The target is an EVE domain-containing protein from Palleronia, and the chain shown may be one domain of it. EVE domains belong to a wider family of folds associated with recognizing modified bases in nucleic acids. Structures and outcomes here are all computed, so every binding effect is a prediction and not a measurement.

Target sequence: MTERQYWISVASKDHLDAAVESALVVFGPGRDSAAARPARGDWVASYAPAETMDRDTPVRRFVAMAQIDDDTPESRPVSDGGQAMSRRATYHHDRDADIYDLLNAFSFVTDRSHWGVHFHRSLFEVTKDDMLAIARAMGVDGRKL

The site combines a short helical stretch carrying V117, H118 and H120 with the neighboring R121, S122 and L123, and with loops that contribute P29 to R31, T52 to R55, D80, T110, D111 and H114. It is a mixed surface: histidines and arginines lie close to acidic residues, with a few greasy patches (M53, V117, P29) between them.

The binder is a 63-residue minibinder that meets this site with two helices.

Starting design: PSEADKFYIRIYEGALKRHRDFMARLKAMKASDNLYETVKEAIENARNHIAHYGRVVRRRAAQ

The predicted pose of the binder on its target:
Amino acid sequence: MTERQYWISVASKDHLDAAVESALVVFGPGRDSAAARPARGDWVASYAPAETMDRDTPVRRFVAMAQIDDDTPESRPVSDGGQAMSRRATYHHDRDADIYDLLNAFSFVTDRSHWGVHFHRSLFEVTKDDMLAIARAMGVDGRKL
Amino acid sequence: PSEADKFYIRIYEGALKRHRDFMARLKAMKASDNLYETVKEAIENARNHIAHYGRVVRRRAAQ
């Protein structure tokens, strides 16, 4: 029996907006084996530190939350000349959520003065309670988790 | 183009240096295993991005 798992993914808002439009969760450069880690039925909340990859315009919000709908990742062209591994997903979020409203709820933030380093990872697992806090902030019905 | 890709390499090289400096401080302080492991993952993420954009730059330069 496979227990459902819960994930945070990190990408710029411009990339996340495109992924939402395509009903995909898109993972970073193709050498990252992270795309295979979530199973069908797992939940992914996507955090945007900034509008673009150069980080000139901060965002610092969760901008998307989705349930994984496929069994295996697929490589897709998603930018100029690039390919990225992706997963099909159904998006459920109603609104963005500011990171500063959630820091107190996160079990993995044990050092508040260095909370940001956690979001320098492209994909990481969190607890169901962590995801429930995000879901509540984003307008996602927690009973679906 | 290649100017944007080279800029991203510099961004991630800066991040890599900052994370390695932070790692050294965490080791000196005997900080928690959770934060230590988090920084190791952030280092690997930065290295992966540098390698990726380096390949893109070389591919475009080669035609």
């Amino acid at each position: 029996m496979t227990e459902r798992q819960y994930w945070i993914s990190v990408a710029s808002k411009d990339h996340l907006d495109a992924a939402v439009e395509s009903a995909l969760v898109v993972f970073g450069p193709g050498r990252d084996s992270a795309a295979a880690r979530p199973a069908r039925g797992d939940w992914v909340a996507s955090y945007a530190p900034a509008e673009t990859m150069d980080r000139d315009t901060p965002v610092r919000r969760f901008v998307a939350m989705a349930q994984i709908d496929d069994d295996t990742p697929e490589s897709r062209p998603v930018s100029d000349g690039g390919q990225a591994m992706s997963r099909r997903a159904t998006y459920h979020h109603d609104r963005d959520a500011d990171i500063y409203d959630l820091l107190n709820a996160f079990s993995f933030v044990t050092d508040r003065s260095h909370w940001g380093v956690h979001f320098h990872r492209s994909l990481f697992e969190v607890t169901k309670d962590d995801m429930l806090a995000i879901a509540r902030a984003m307008g996602v019905d927690g009973r679906k988790l | 183009p290649s100017e944007a890709d080279k800029f991203y390499i510099r961004i991630y090289e800066g991040a890599l240096k900052r994370h390695r400096d932070f790692m050294a401080r965490l080791k000196a302080m005997k900080a928690s295993d959770n934060l230590y492991e988090t920084v190791k993952e952030a280092i690997e993420n930065a290295r992966n991005h540098i390698a990726h954009y380096g390949r893109v730059v070389r591919r475009r330069a080669a035609q």

In its modeled complex, helix 1 places F7 on target D54, Y8 on M53, H19 on H120 (with a hydrogen bond) and F22 on H114. Helix 2 places T38 against V117, H118 and R121, with a hydrogen bond to H118. E41 forms a salt bridge with R121, A42 lies on H120, and N45 hydrogen-bonds to the backbone of H120. H49 and H52 both rest on P29, and Y53 covers M53. This design is the first current lead, and each candidate is compared with the lead of its moment.

## Candidate 1: R20K

The substitution swaps one basic residue for another on helix 1, where R20 has no steady contact with the target. Predicted affinity is essentially unchanged, and the current lead stays in place. K20 also makes no steady contact, although binder R60 gains a hydrogen bond to the backbone of target D80. Keeping the positive charge at a position that does not touch the target probably leaves little to gain or lose.

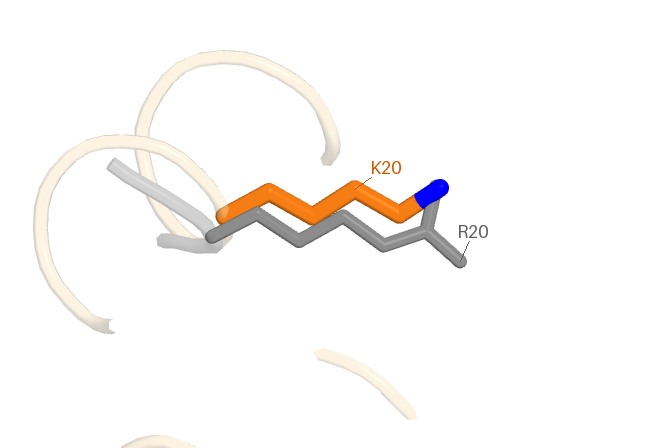
Close-up of R20K, with the old side chain in gray and the new one in orange; no target residue (blue) is close enough to be drawn. These views use one predicted model apiece and draw its polar contacts as dashes; the text follows the consensus of the predictions, so the two can differ.

## Candidate 2: F22M

F22 sits on helix 1 and lies against target H114. Methionine keeps the position hydrophobic but removes the ring. The candidate ranks worse than the current lead, which is retained. The model does not settle on a reliable placement, so no contacts can be read for M22. The likely loss is the aromatic face that F22 offers to the histidine.

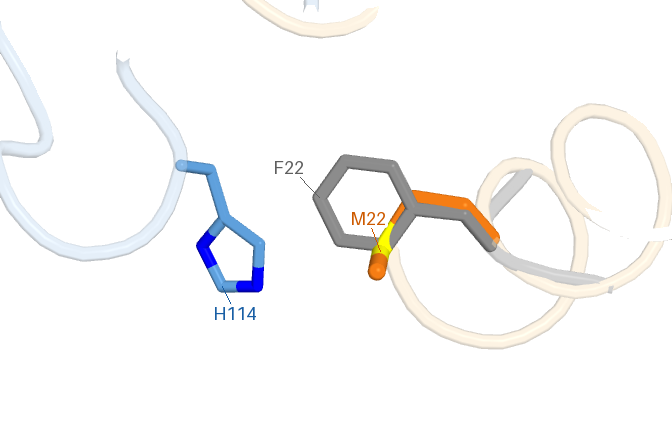
Close-up of F22M laid onto the earlier design's pose, with target H114.

## Candidate 3: Y8Q/A42G

Two contact residues change together. Y8, on helix 1, covers target M53, while A42, on helix 2, lies on H120. The pair is strongly disfavored by the calculation, and the lead does not change. Neither Q8 nor G42 can be assigned contacts with confidence. Glutamine is a polar replacement for an aromatic ring beside a methionine, and glycine loosens helices, so either change could plausibly hurt; the pair does not separate them.

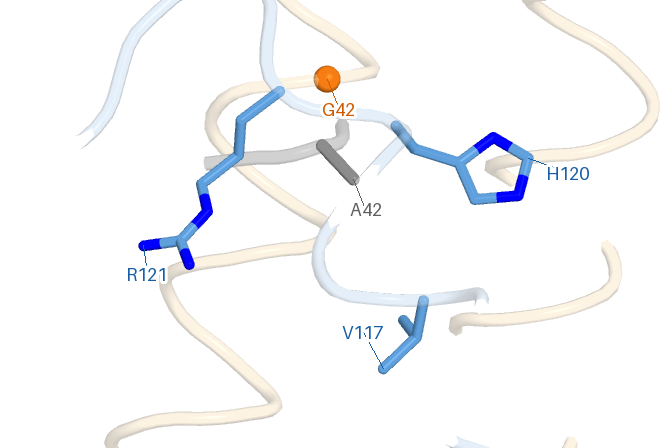
Close-up of A42G, with target V117, H120 and R121.

## Candidate 4: F22K/T38I

F22 rests on target H114. T38, on helix 2, touches V117, H118 and R121 and hydrogen-bonds to H118. Together the substitutions are expected to hurt, and the current lead carries on. The new complex is too uncertain to show what K22 or I38 would touch. Lysine brings a positive charge in place of a ring, and isoleucine cannot make the side-chain hydrogen bond of threonine. How much each contributes remains open.

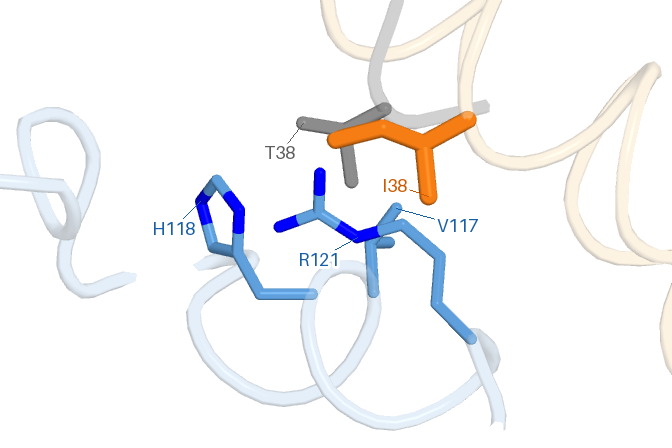
Close-up of T38I, with target V117, H118 and R121.

## Candidate 5: Y53S

Y53, on helix 2, covers target M53. Serine is far smaller and more polar. Predicted affinity falls, and the lead is kept. S53 has no dependable modeled contact. The simplest inference is that serine leaves the methionine without the broad aromatic surface that tyrosine supplies.

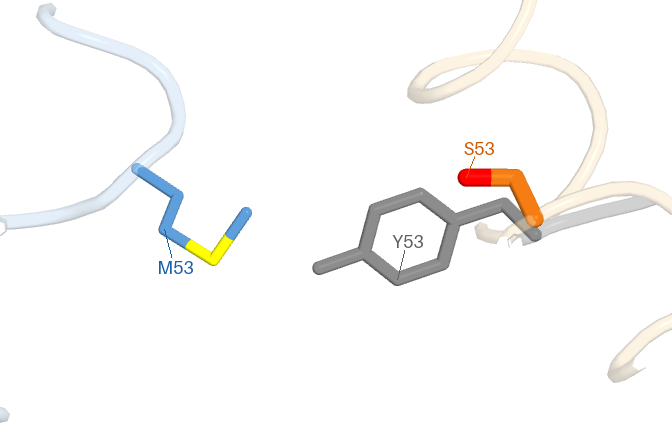
Close-up of Y53S laid onto the earlier design's pose, with target M53.

## Candidate 6: F22T

Here F22, the helix 1 residue on target H114, becomes threonine with nothing else altered. The calculation puts this candidate far below the current lead, which stays. No trustworthy position emerges for T22. A small, partly polar side chain probably cannot replace the bulk and aromaticity of phenylalanine.

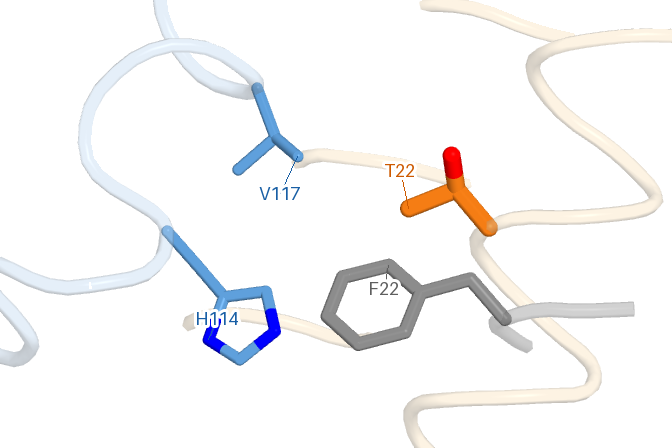
Close-up of F22T, with target H114 and V117.

## Candidate 7: T38M/N45L

Both substitutions are on helix 2, and both remove a polar group. T38 touches target V117, H118 and R121 and hydrogen-bonds to H118; N45 hydrogen-bonds to the backbone of H120. The candidate ranks far worse, leaving the lead as it was. Contacts for M38 and L45 cannot be read from so unsure a model. Since neither methionine nor leucine can form side-chain hydrogen bonds of this kind, the loss of both is a reasonable explanation, though their shares are unknown.

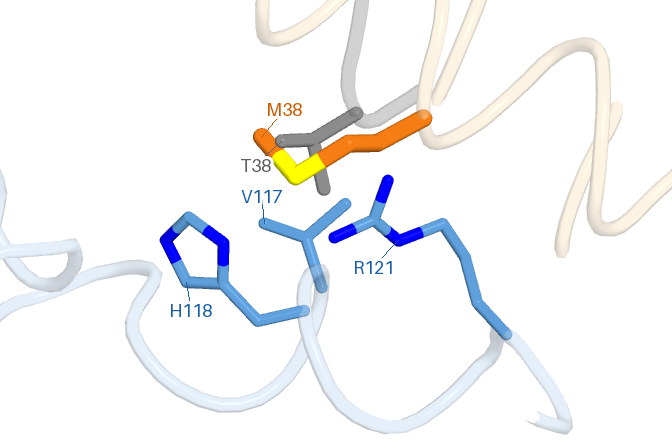
Close-up of T38M, with target V117, H118 and R121.

## Candidate 8: Y8R/A42P

The two positions are those that cover target M53 (Y8) and H120 (A42). Arginine replaces the tyrosine, and proline enters helix 2. This combination is expected to hurt, and the lead is unchanged. The predicted complex gives no firm contacts for R8 or P42. Proline commonly disrupts helices, which may matter here, but the swap from ring to charge at position 8 could weigh as much.

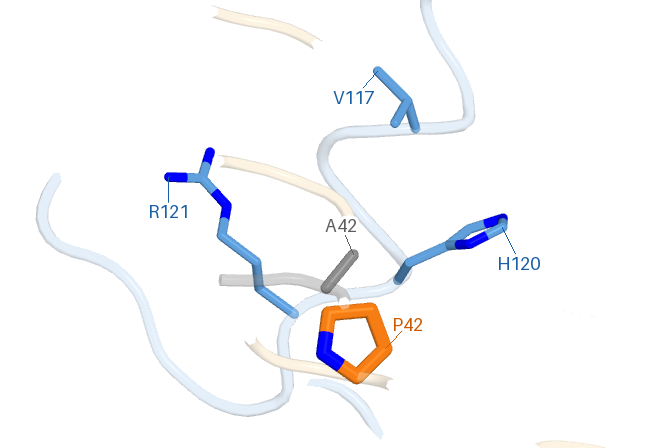
Close-up of A42P, with target V117, H120 and R121.

## Candidate 9: F22S/V39I

F22 lies on target H114, while V39, on helix 2, has only a marginal contact with V117. Serine is small and polar; isoleucine is a slightly larger relative of valine. Predicted affinity falls sharply, so the current lead remains. Neither new side chain is placed reliably. Losing the phenylalanine ring is a likely contributor, but V39I is not tested alone and cannot be cleared.

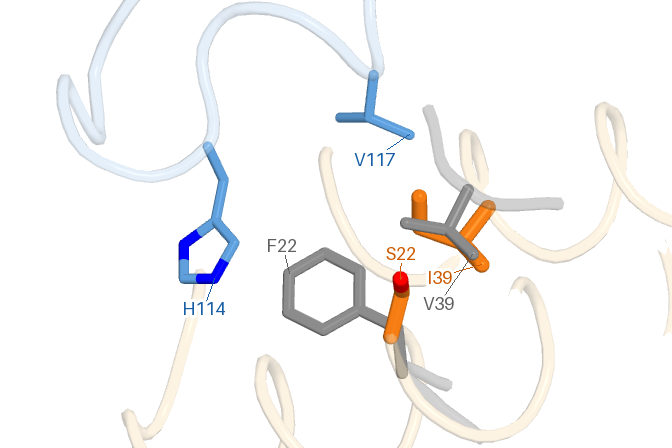
Close-up of F22S/V39I laid onto the earlier design's pose, with target H114 and V117.

## Candidate 10: V39K/N48H

Both changes fall on helix 2. V39 grazes target V117, and N48 has no steady contact. The pair is heavily disfavored by the calculation, and the lead holds. What K39 and H48 would touch is left unresolved. A charged lysine is a poor match for a valine neighbor, which may explain part of the drop; the contribution of N48H is unclear.

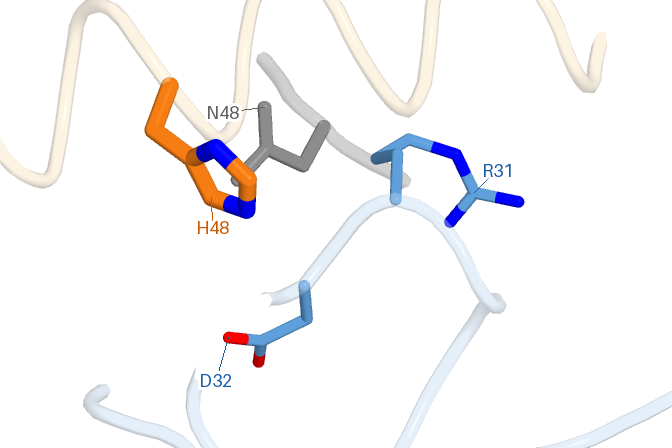
Close-up of N48H laid onto the earlier design's pose, with target R31 and D32.

## Candidate 11: E41L

E41, on helix 2, lies against target R121 and forms a salt bridge with it. Leucine is of similar size but uncharged. The candidate ranks far worse than the lead, which is kept. L41 has no contact that can be trusted. The probable cause is the lost negative charge, which leaves the arginine without its partner.

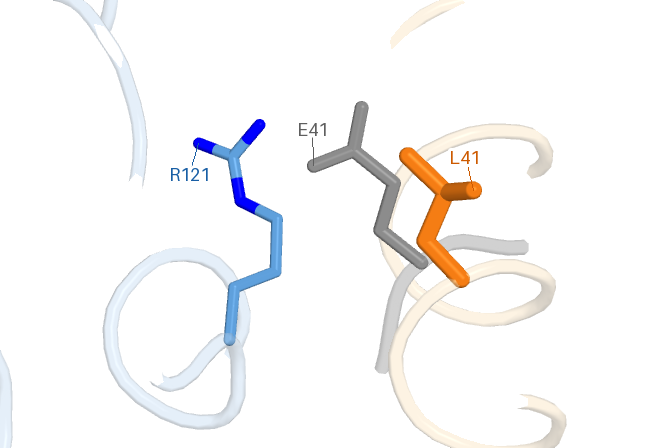
Close-up of E41L, with target R121.

## Candidate 12: F22T/H49N

F22T returns, now joined by H49N on helix 2. In the lead, F22 lies on target H114 and H49 on P29. The pair is expected to hurt, and the lead stays. The model offers no secure contacts for T22 or N49. Loss of the aromatic ring at position 22 again fits the result, while the effect of H49N cannot be told apart from it.

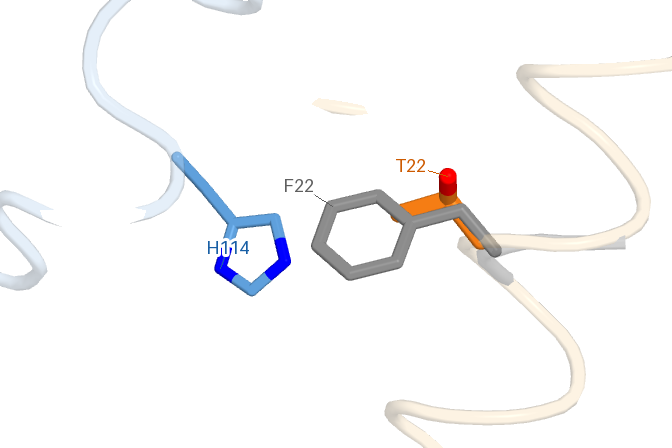
Close-up of F22T laid onto the earlier design's pose, with target H114.

## Candidate 13: H52F

H52, on helix 2, rests on target P29. Phenylalanine keeps a ring there but drops the polar nitrogens. Predicted affinity holds level, and the current lead is not replaced. F52 still lies on P29, and binder Y53 now reaches P29 as well. Proline commonly accepts aromatic neighbors, so one ring probably serves about as well as the other.

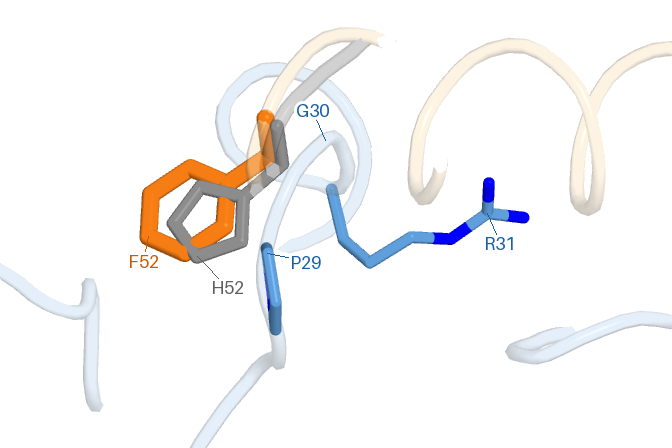
Close-up of H52F, with target P29, G30 and R31.

## Candidate 14: Y12V/R55I

Y12, on helix 1, has a slight contact with target M53; binder R55, on helix 2, has no steady contact. Both become branched aliphatic residues. The candidate ranks worse, and the lead continues. V12 and I55 are not placed with confidence. The modest starting contacts do not explain the drop, and the pair does not show which substitution matters.

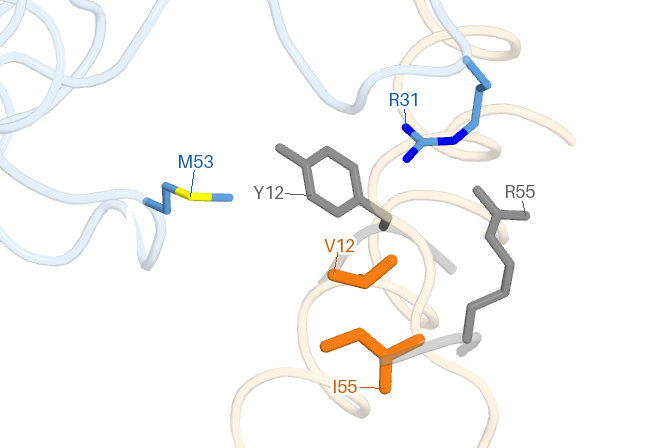
Close-up of Y12V/R55I laid onto the earlier design's pose, with target R31 and M53.

## Candidate 15: Y53I

Position 53, where tyrosine covers target M53, now receives isoleucine, which is hydrophobic but has no ring. The calculation disfavors the change, and the lead is retained. No reliable contact can be listed for I53. Greasy character alone seems not to be enough here; the larger aromatic side chain is probably what suits the methionine.

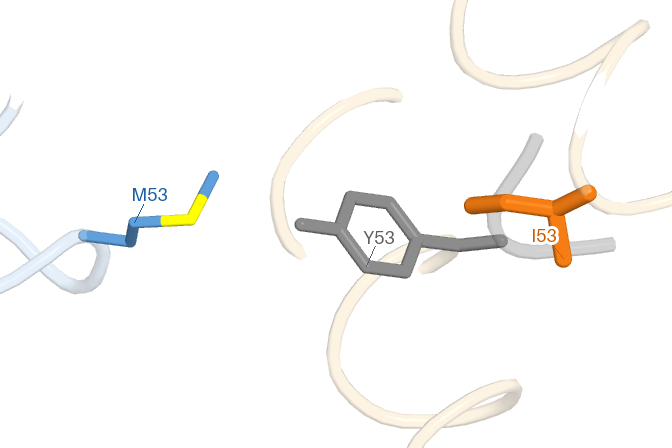
Close-up of Y53I, with target M53.

## Candidate 16: E41D

E41 pairs with target R121 through a salt bridge. Aspartate keeps the negative charge on a side chain one carbon shorter. Predicted affinity falls, and the current lead stands. D41 is not positioned well enough to show whether the pairing survives. Reach as well as charge may therefore matter at this position.

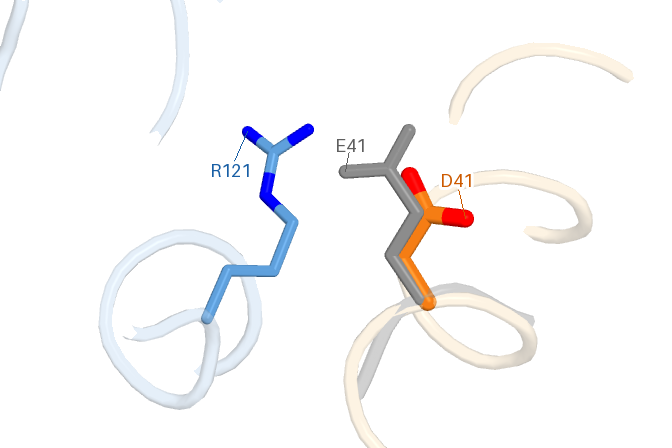
Close-up of E41D, with target R121.

## Candidate 17: F22K/L35Y

F22 lies on target H114. L35, at the start of helix 2, makes slight contact with D111 and V117. The double substitution ranks far worse, so the lead is not replaced. Contacts for K22 and Y35 remain undetermined. Trading a ring for a charged chain at position 22 is a plausible source of harm, but the larger Y35 may also fit poorly.

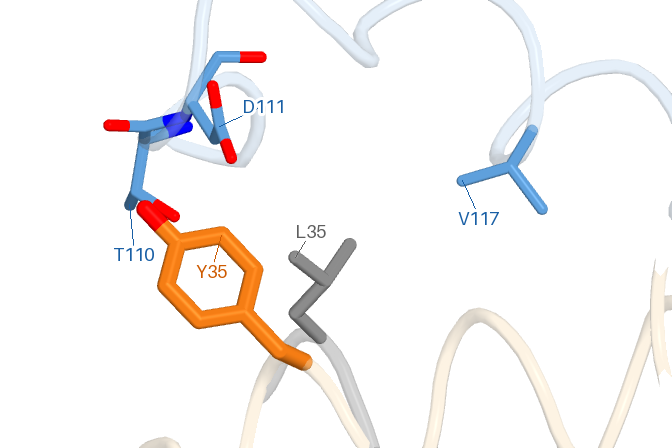
Close-up of L35Y laid onto the earlier design's pose, with target T110, D111 and V117.

## Candidate 18: R25W/V56I

R25, near the end of helix 1, and V56, on helix 2, both lack steady contacts with the target. Tryptophan replaces a charged chain, and isoleucine slightly enlarges valine. The pair is strongly favored by the calculation and becomes the current lead. W25 now lies on target H114, while I56 still has no steady contact. A new aromatic surface against the histidine is the likelier reason, though V56I is never isolated.

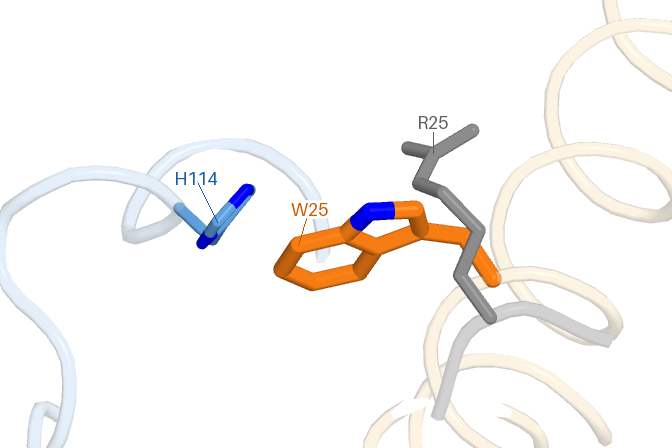
Close-up of R25W, with target H114.

## Candidate 19: E13L

This substitution is made on the R25W/V56I lead. E13, on helix 1, has no steady contact with the target. Leucine replaces its negative charge with a hydrophobic chain. Predicted affinity rises by a large margin, and the candidate takes over as the lead. L13 itself touches nothing steadily, but its surroundings change: F7 gains T52, R10 forms a salt bridge with D54, and I11 reaches M53. In exchange, Y8 leaves M53, H19 leaves H120 and F22 leaves H114. The contacts suggest a shifted helix 1 but do not show how L13 brings it about.

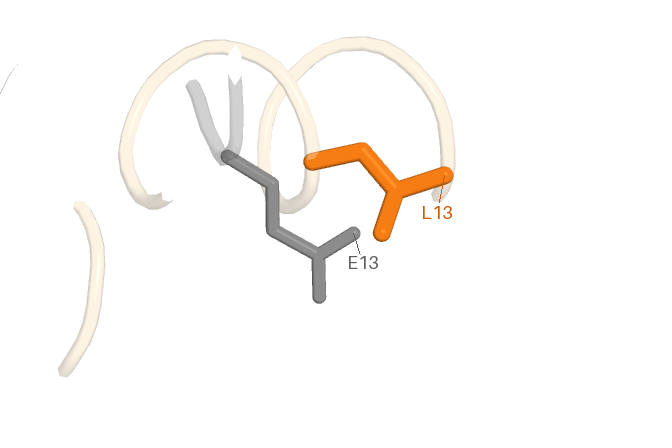
Close-up of E13L, with the old binder laid onto the new pose; no target residue is close enough to be drawn.

## The final design

The best design overall is the last one, which carries E13L, R25W and V56I and ranks far better than the starting design.

Final design: PSEADKFYIRIYLGALKRHRDFMAWLKAMKASDNLYETVKEAIENARNHIAHYGRIVRRRAAQ

Its modeled interface is confident. On helix 1, F7, R10 and I11 gather around target T52, M53 and D54, Y8 lies on D80, F22 on V117 and H120, and W25 on H114 and V117. R18 sits close to target R55, a pairing of like charges that looks less than ideal. N34, in the loop between the helices, hydrogen-bonds to T110. On helix 2, L35 lies on H114 and V117, T38 on V117, H118 and R121, and A42 on H120. E41 keeps its salt bridge with R121, and N45 its hydrogen bond to the backbone of H120. H52 touches P29 and hydrogen-bonds to D80, Y53 covers M53, and I56 now lies on D80.

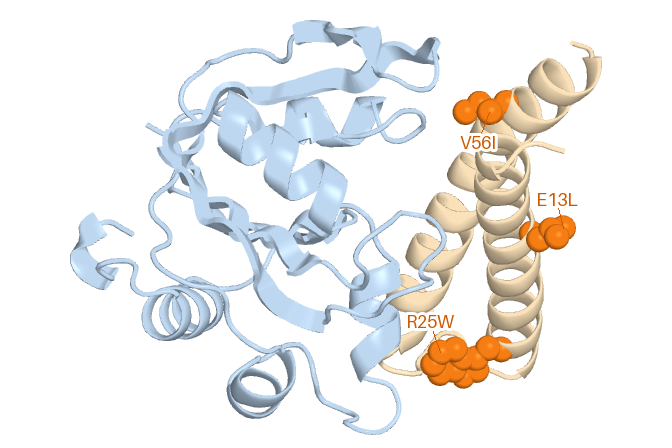
The whole final complex, with the target in pale blue, the binder in pale orange and the side chains that differ from the start as orange spheres.

## What this target wants from a binder

The predictions favor aromatic side chains around target H114, V117 and H120. Position 22 is best left as phenylalanine: methionine and threonine each rank worse alone, and the lysine and serine versions fall too, though only in pairs. Tryptophan at position 25 looks valuable, with the caveat that it arrives together with V56I.

Position 41 needs a negative charge with glutamate's reach to meet R121, since both leucine and aspartate are disfavored. Position 53 calls for tyrosine over M53; neither a small polar residue nor an aliphatic one replaces it. Position 52 is more tolerant, with histidine and phenylalanine ranking alike against P29.

Other lessons are less certain. Changes at 8, 38, 39, 42 and 45 all accompany losses, but always in pairs, so keeping tyrosine, threonine, valine, alanine and asparagine there is the cautious choice. Glycine and proline in the middle of helix 2 are sensible things to avoid.

Finally, a position without direct contact can still matter. R20K changes little, yet E13L is predicted to help greatly while touching nothing steadily itself. The predictions favor leucine over glutamate there, alongside a basic residue at position 10 to meet D54.